# Side-chain swaps in an antibody Fv against a putative pterin-4-alpha-carbinolamine dehydratase

Target, from Nonomuraea: MWTQHDNEIRRTVEAPDFLTAIRIVDEIAVEAERLNHHPDIDIRWRKLHLVLTTHDAGGLTDLDYRLAEIIDGIAAKHGA

Starting Fv: VH: DVQLQESGPGLVKPSQSLSLTCTVTGYSIKQLKLYNWIRQFPGNKLEWMGYIVFAGNTYYNPSLKSRISITRDTSKNQFFLQLNSVTTEDTATYYCAISLGDTGYWGQGTLVTVSA VL: DIVLTQSPTIMSVSPGEKVTLTCSASSSVNSNAFYWYQQKPGSSPKVWIYSSSNLASGVPARFSGSGSGTSYSLTISSMEAEDAASYFCLQYSSNPFTFGGGTKLELK

Predicted structure:
């Protein structure tokens, strides 16, 4: 569930355990590199705090929403 | 199927406000997307005007920021454009669109003429 | 503002000729946020090439896109009558989102 905060969107993904959290991060990284568009990722044990924005746009673009949908799919695949 | 339909007055007098409605069918405007207004001037130049996001926040082209307002009514699945203090230079075909960077759903466009 | 420059404004091409349309950006653009639109008279613009190089659904294989940074192109390997249209580039890498001025491609 993504929420709006000023010029960015944020989600917390809670994985079943730490290894799964790291697997989710690794899969996100592959997609972020493919899009040349990267989230902020803060890993707190099995919680991932994710932030998406397009800095050059001073807000959100379709790149943010494309990556958010990809992240949601990855999280769902891993039971998060 | 997804359809977008622009509606509103086709003729507006200078100094008045231009108001348009985008009615969306087959797609919920609560979806995680950008809901845009774009206009096309005589001579074919395209200008992105702004968007409203799924959460209701808005982002405007700085060239229009003092005059533009984009709002929505999620219960009617509609989003709206208001452009204040229009001049003849605001004569254009106005489009609404869901996402510019995806497969893209655009309305058919509506011509708005600003004339005395 | 990132200015997208398309030149010339009008291009006349004979059937079967190779066509290259160019779009240059005043500063670097993420190629995944760079698009080409096709527009025919009386219709809204349609996404033709997304993320600089991927053909939208239903676009003939004779079209291709390439580029990165500040220089992008759309190529038609062999011009056909149905390809006559206006072509616009778009960037949404930076606010405001901007379109190029367009190139009207005509059949000679």
């Amino acid at each position: 569930m993504w929420t709006q905060h000023d010029n960015e969107i944020r989600r917390t993904v809670e994985a079943p355990d730490f290894l799964t959290a790291i697997r989710i991060v690794d899969e996100i990284a592959v997609e972020a590199e493919r899009l040349n568009h990267h989230p902020d990722i803060d890993i707190r044990w099995r919680k991932l705090h994710l932030v998406l924005t397009t800095h050059d746009a001073g807000g959100l673009t379709d790149l943010d929403y494309r990556l958010a949908e990809i992240i949601d799919g990855i999280a769902a695949k891993h039971g998060a | 199927d997804v359809q977008l339909q622009e509606s509103g007055p086709g003729l507006v007098k200078p100094s008045q406000s231009l108001s348009l409605t985008c009615t969306v069918t087959g797609y919920s405007i609560k979806q995680l997307k950008l809901y845009n207004w774009i206009r096309q001037f005589p001579g074919n130049k395209l200008e992105w005007m702004g968007y409203i996001v799924f959460a209701g926040n808005t982002y405007y082209n700085p060239s229009l920021k003092s005059r533009i307002s984009i709002t929505r009514d999620t219960s009617k699945n509609q989003f709206f454009l208001q452009l204040n203090s229009v001049t003849t230079e605001d004569t254009a075909t106005y489009y609404c669109a869901i996402s510019l960077g995806d497969t893209g759903y655009w309305g058919q466009g509506t011509l708005v003429t600003v004339s005395a | 503002d990132i200015v997208l420059t398309q030149s010339p404004t009008i291009m006349s091409v004979s059937p079967g000729e190779k066509v290259t349309l160019t779009c240059s950006a005043s500063s670097s653009v993420n190629s995944n946020a760079f698009y080409w639109y096709q527009q025919k008279p009386g219709s809204s613009p349609k996404v033709w090439i997304y993320s600089s190089s991927n053909l939208a659904s239903g676009v003939p294989a004779r079209f291709s896109g390439s580029g990165s940074g500040t220089s992008y192109s759309l190529t038609i390997s062999s011009m056909e009558a149905e390809d006559a249209a206006s072509y616009f580039c778009l960037q949404y890498s930076s606010n405001p989102f901007t379109f190029g001025g367009g190139t009207k491609l005509e059949l000679k």

The site combines a helical surface around Asp62, Tyr65, Arg66 and Glu69 with the adjoining loop, the Arg34–Asn36 stretch and the N-terminal segment around Trp2 and Gln4. Antibody residues are prefixed H: (heavy) or L: (light) and numbered sequentially along each chain; target residues have no prefix. All structures and outcomes are computed, and none has been confirmed by experiment. Each variant is compared with the working design, the best so far.

## L:Asn32Trp and L:Asn95Tyr

L:Asn32 hydrogen-bonds to Arg66 and the backbone of Arg34 and Leu35, and L:Asn95 to the backbone of Ala57. With both swapped, predicted binding is weaker, and the pair is dropped. No reliable pose emerges; either ring may be too bulky so close to the target's main chain.

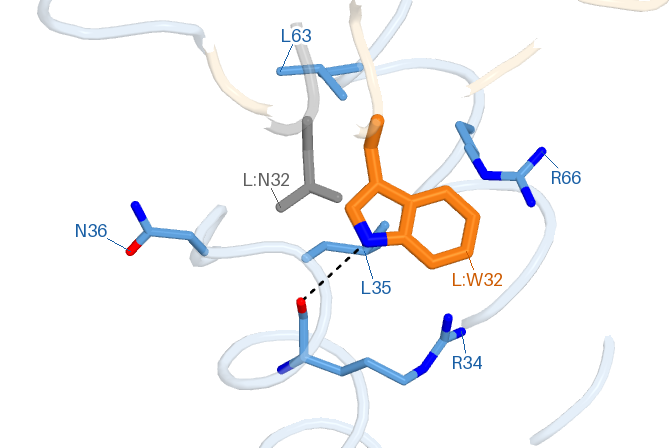
L:Asn32Trp near Arg34, Leu35 and Arg66, with the old side chain gray, the new one orange and target residues blue. The close-ups each come from a single predicted structure, whose polar contacts are dashed; the discussion ignores those that don't recur across predictions.

## L:Tyr92Thr and L:Phe97Arg

L:Tyr92 lies against Asp62 and Leu63 and hydrogen-bonds to Arg66, while L:Phe97 rests on Thr61. Predicted binding is essentially unchanged, so the working design stands. The threonine hydrogen-bonds to Asp62, the arginine forms a salt bridge with it, and L:Tyr35 engages Arg66. These gains may merely offset the lost aromatic packing and H:Leu100's lost bond to Asp62.

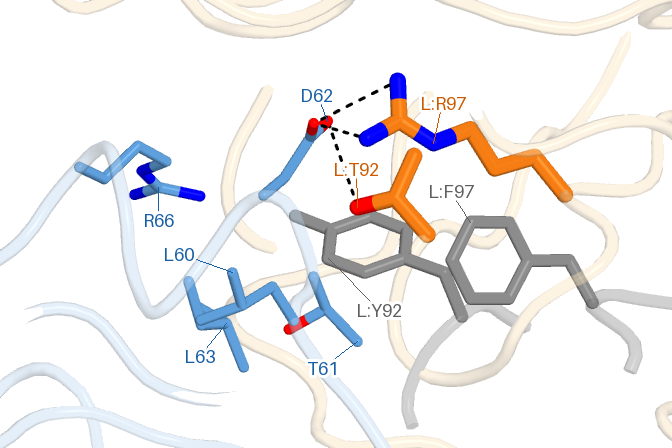
L:Tyr92Thr and L:Phe97Arg with Thr61, Asp62, Leu63 and Arg66.

## H:Leu34Tyr

H:Leu34, in CDR-H1, nestles against Thr61, Asp62 and Tyr65. Tyrosine is predicted to impair binding and is rejected. The complex cannot be modelled with confidence, perhaps because the ring overfills this space.

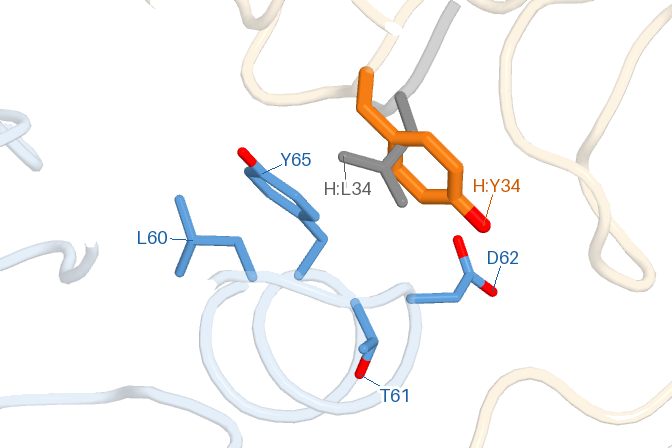
H:Leu34Tyr beside Thr61, Asp62 and Tyr65.

## H:Tyr59Asn

H:Tyr59, in CDR-H2, hydrogen-bonds to Gln4, Asn7 and the Asp6 backbone. Predicted binding is stronger with asparagine, which enters the working design. It bonds instead to the Ala57 backbone, while H:Leu34 and H:Tyr51 gain packing on Leu60. Although H:Phe54 loses contacts, the shorter side chain may let the heavy chain settle better against this loop.

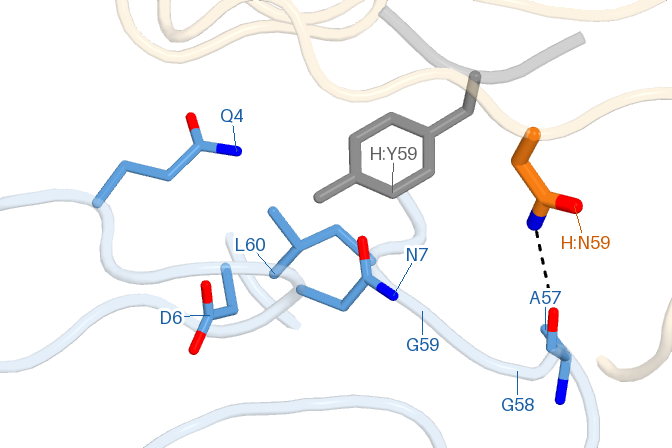
H:Tyr59Asn with Gln4, Asp6, Asn7, Ala57 and Leu60.

## H:Tyr51Arg and H:Ser99Asp

H:Tyr51 touches Leu60 and bonds to its backbone; H:Ser99 hydrogen-bonds to Asp62. By the model, this variant is far less likely to bind, and it is discarded. It yields no dependable pose. Losing the ring at Leu60 or placing an acid beside Asp62 could each be responsible.

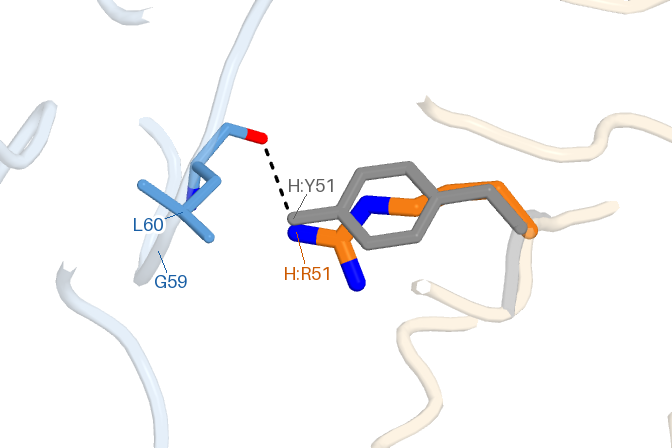
H:Tyr51Arg next to Gly59 and Leu60.

## H:Lys33Arg and H:Val53Thr

In the working design, H:Lys33 only grazes Tyr65 and Glu69, and H:Val53 leans on Gln4. Together the swaps are predicted to improve binding, and both are kept. Arginine forms a salt bridge with Glu69, and threonine adds a hydrogen bond to Gln4 while preserving valine's shape and packing. H:Phe54 also regains Ile9 and Tyr65, though H:Asn59 releases Ala57. Either swap could account for the benefit.

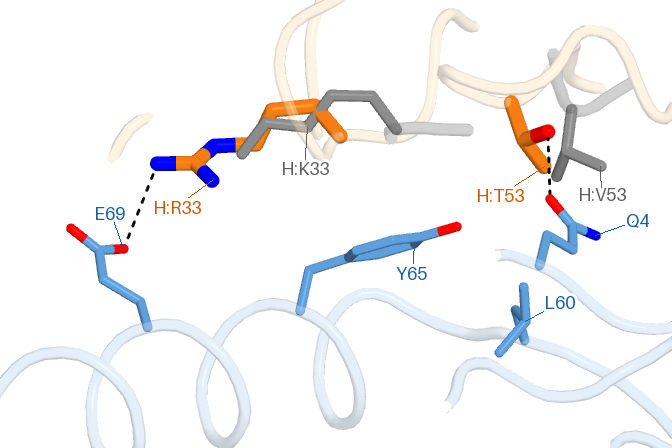
H:Val53Thr and H:Lys33Arg with Gln4, Tyr65 and Glu69.

## H:Leu100Tyr

H:Leu100, in CDR-H3, bonds to Asp62 through its backbone. Tyrosine gives weaker predicted binding, so leucine stays. The new residue hardly reaches Asp62, suggesting that accommodating the ring shifts the main chain.

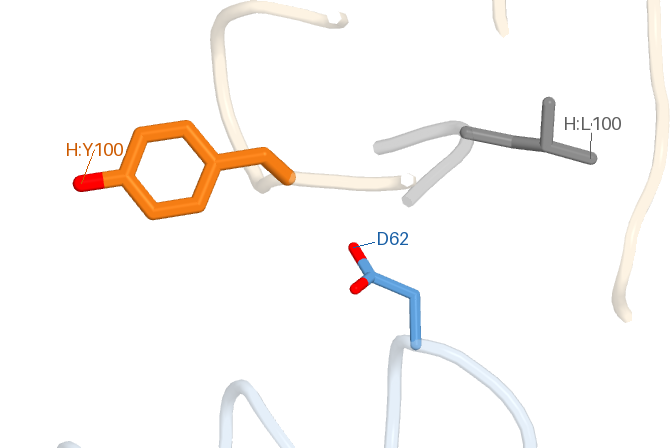
H:Leu100Tyr near Asp62, with the old binder laid onto the new pose.

## L:Tyr92Ser and L:Ser93Gly

In CDR-L3, L:Tyr92 contacts Asp62, Leu63 and Arg66, whereas L:Ser93 skims Thr54, Asp56 and Ala57. The model makes this variant more likely to bind, and it becomes the working design. Serine only brushes Thr61, and glycine is as peripheral as its predecessor. The contacts do not explain the gain, though a less bulky, more flexible loop might fit better.

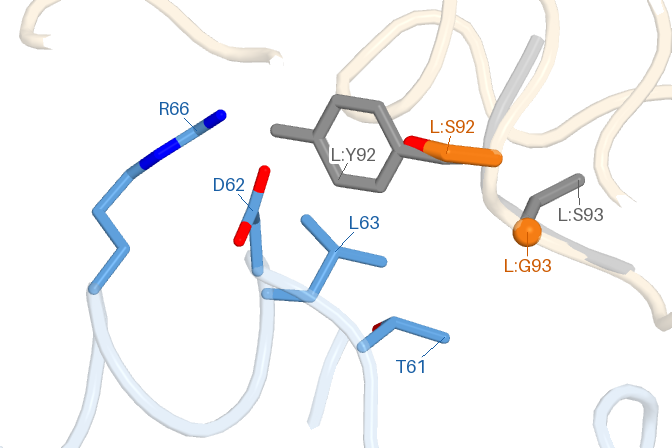
L:Tyr92Ser and L:Ser93Gly with Thr61, Asp62, Leu63 and Arg66.

## H:Leu32Asp and L:Tyr35Leu

H:Leu32 packs against Trp2 and Tyr65, and L:Tyr35 now hydrogen-bonds to Arg66. Predicted binding is much weaker, and neither swap is retained. The aspartate keeps Tyr65 but loses Trp2, and the leucine makes no lasting contact. A charge on an aromatic patch and the missing bond to Arg66 may both cost.

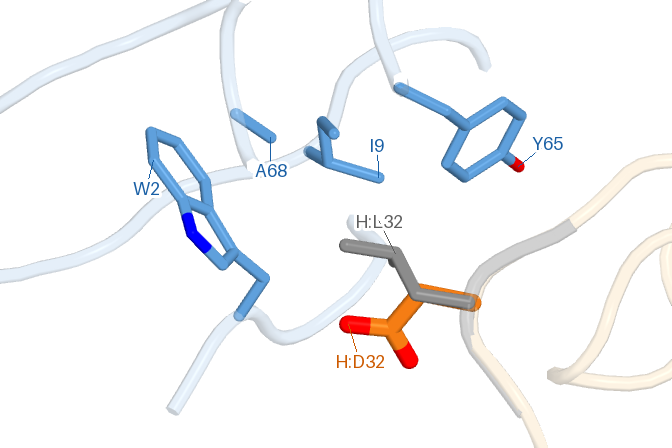
H:Leu32Asp with Trp2, Ile9 and Tyr65.

## L:Phe97His

L:Phe97 sits against Thr61. Histidine is predicted to impair binding and is set aside. It leaves Thr61 and scarcely meets Asp62, while H:Gly101 and L:Ser94 lose their hydrogen bonds. The smaller, polar ring probably packs less well, without the compensating salt bridge that arginine offered.

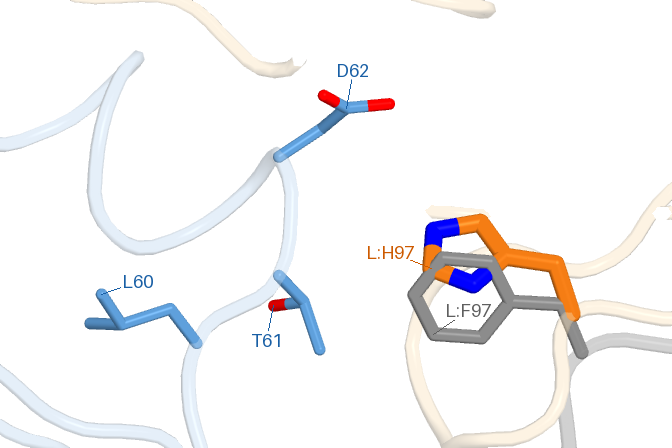
L:Phe97His beside Leu60, Thr61 and Asp62.

## H:Thr53Asn

H:Thr53 both packs against and hydrogen-bonds to Gln4. By the model, the asparagine variant is less likely to bind, so threonine remains. Asparagine bonds to Gln4 and Tyr65, but packing is lost here, between H:Leu34 and Leu60, and between H:Phe54 and Gln4. Threonine's compact, branched shape seems worth more than the added hydrogen bond.

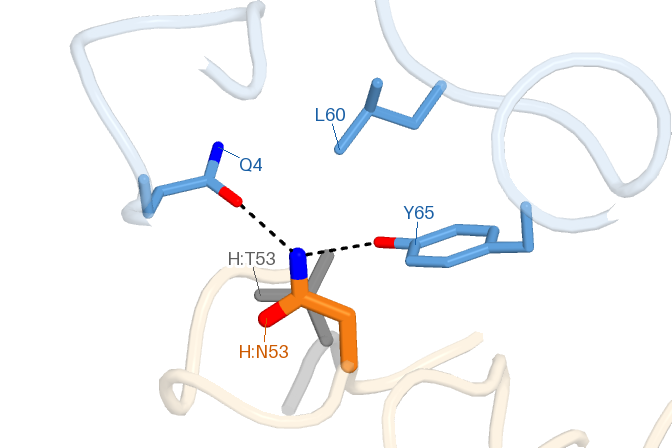
H:Thr53Asn with Gln4, Leu60 and Tyr65.

## L:Asn32Gly

L:Asn32, in CDR-L1, lies against Leu35, bonding to the Arg34 and Leu35 backbone and, through its own backbone, to Arg66. Glycine makes predicted binding far weaker and is rejected. Only a faint contact with Leu63 remains, and L:Asn30 loses its bond to Leu35. The amide appears to anchor the loop, a role tryptophan may also have failed to fill.

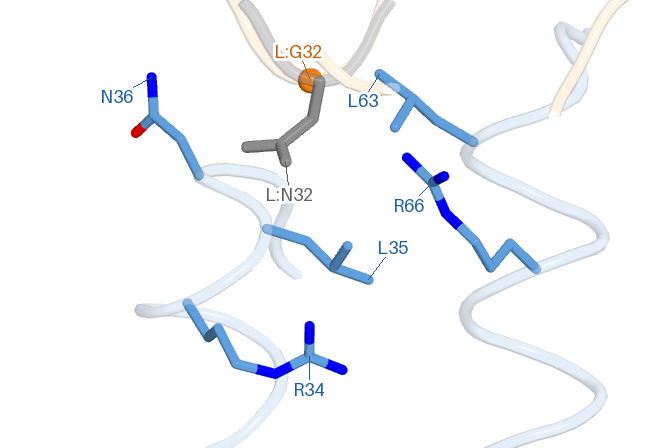
L:Asn32Gly with Arg34, Leu35, Leu63 and Arg66.

## H:Leu32Tyr and L:Ser94Gly

H:Leu32 rests on Trp2 and Tyr65, and L:Ser94 hydrogen-bonds to the Asp56 backbone. The pair is predicted to impair binding and is not adopted. Tyrosine keeps both packing partners and adds a bond to the Trp2 backbone, while glycine loses the Asp56 bond. That loss, or a floppy loop with consecutive glycines, may be the cause, but the tyrosine cannot be judged separately.

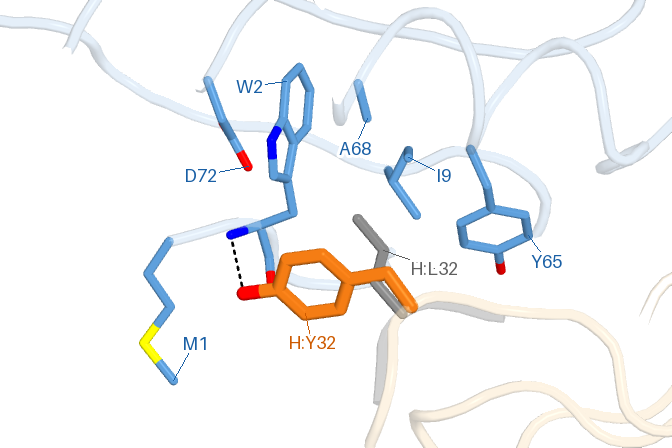
H:Leu32Tyr with Trp2, Ile9 and Tyr65.

## L:Tyr35Gln

L:Tyr35 offers its hydroxyl to Arg66. With glutamine, predicted binding is weaker, and the working design is unchanged. Like leucine earlier, glutamine holds no stable contact with the target, so tyrosine's reach and rigidity probably matter.

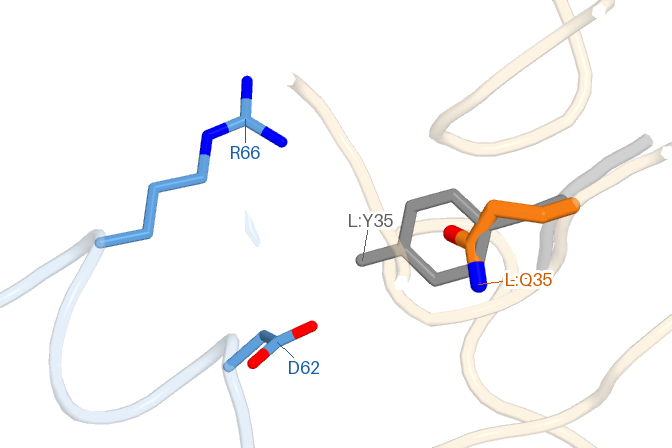
L:Tyr35Gln near Asp62 and Arg66.

## H:Ser99Asp and L:Gly93Arg

H:Ser99 now has only marginal contact with Asp62, as does L:Gly93 with Thr54, Asp56 and Ala57. This variant is less likely to bind, by the model, and is dropped. Arginine forms a salt bridge with Asp56, but L:Ser94 loses its bond there. The aspartate packs on and bonds to Tyr65, yet lies close to Asp62. Repulsion between the acids would fit both variants carrying this swap, though neither isolates it.

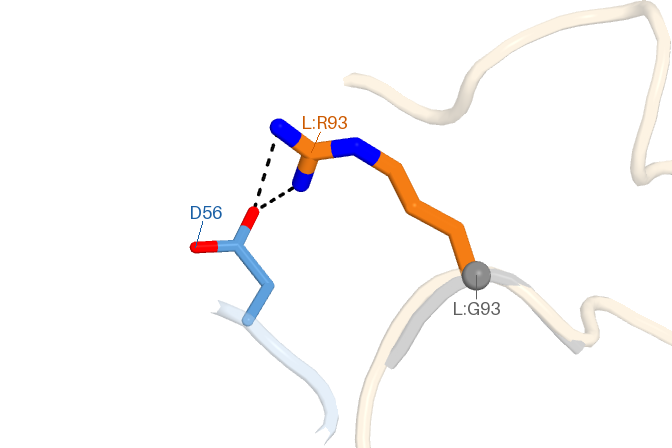
L:Gly93Arg beside Asp56.

## The resulting design

The best design overall carries H:Lys33Arg, H:Val53Thr, H:Tyr59Asn, L:Tyr92Ser and L:Ser93Gly. Its predicted binding is far stronger than that of the starting Fv, and its interface is modelled with confidence.

Final Fv: VH: DVQLQESGPGLVKPSQSLSLTCTVTGYSIKQLRLYNWIRQFPGNKLEWMGYITFAGNTNYNPSLKSRISITRDTSKNQFFLQLNSVTTEDTATYYCAISLGDTGYWGQGTLVTVSA VL: DIVLTQSPTIMSVSPGEKVTLTCSASSSVNSNAFYWYQQKPGSSPKVWIYSSSNLASGVPARFSGSGSGTSYSLTISSMEAEDAASYFCLQSGSNPFTFGGGTKLELK

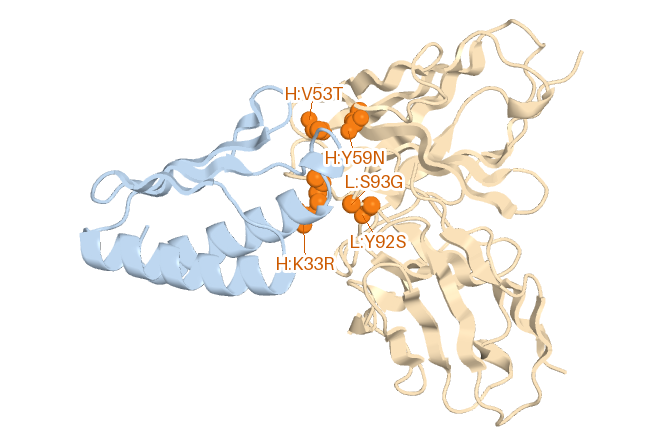
The whole final complex, with the target pale blue, the binder pale orange and side chains that differ from the start as orange spheres.

## What the predictions favor

On the heavy chain, the predictions favor nonpolar packing by H:Leu32, H:Leu34, H:Tyr51 and H:Phe54 across Trp2, Ile9, Leu60, Thr61 and Tyr65. Beside this patch, they favor the combination of H:Arg33 at Glu69 and a small, branched, polar H:Thr53 at Gln4. Asp62 is met by the backbone of H:Leu100 and H:Gly101.

On the light chain, they favor the L:Asn32 amide against the Arg34–Leu35 backbone, the long reach of L:Tyr35 to Arg66, and the nonpolar ring of L:Phe97 on Thr61. Smaller residues are preferred at H:59 and, jointly, at L:92 and L:93, even at the expense of direct contacts.

Changes to avoid are tyrosine at H:34 or H:100, removal of the L:Asn32 or L:Tyr35 side chain, and polar swaps that sacrifice packing at H:53 or L:97. Acids at H:32 and H:99 are also suspect, although both appear only alongside other swaps. An added hydrogen bond or salt bridge does not by itself ensure stronger predicted binding.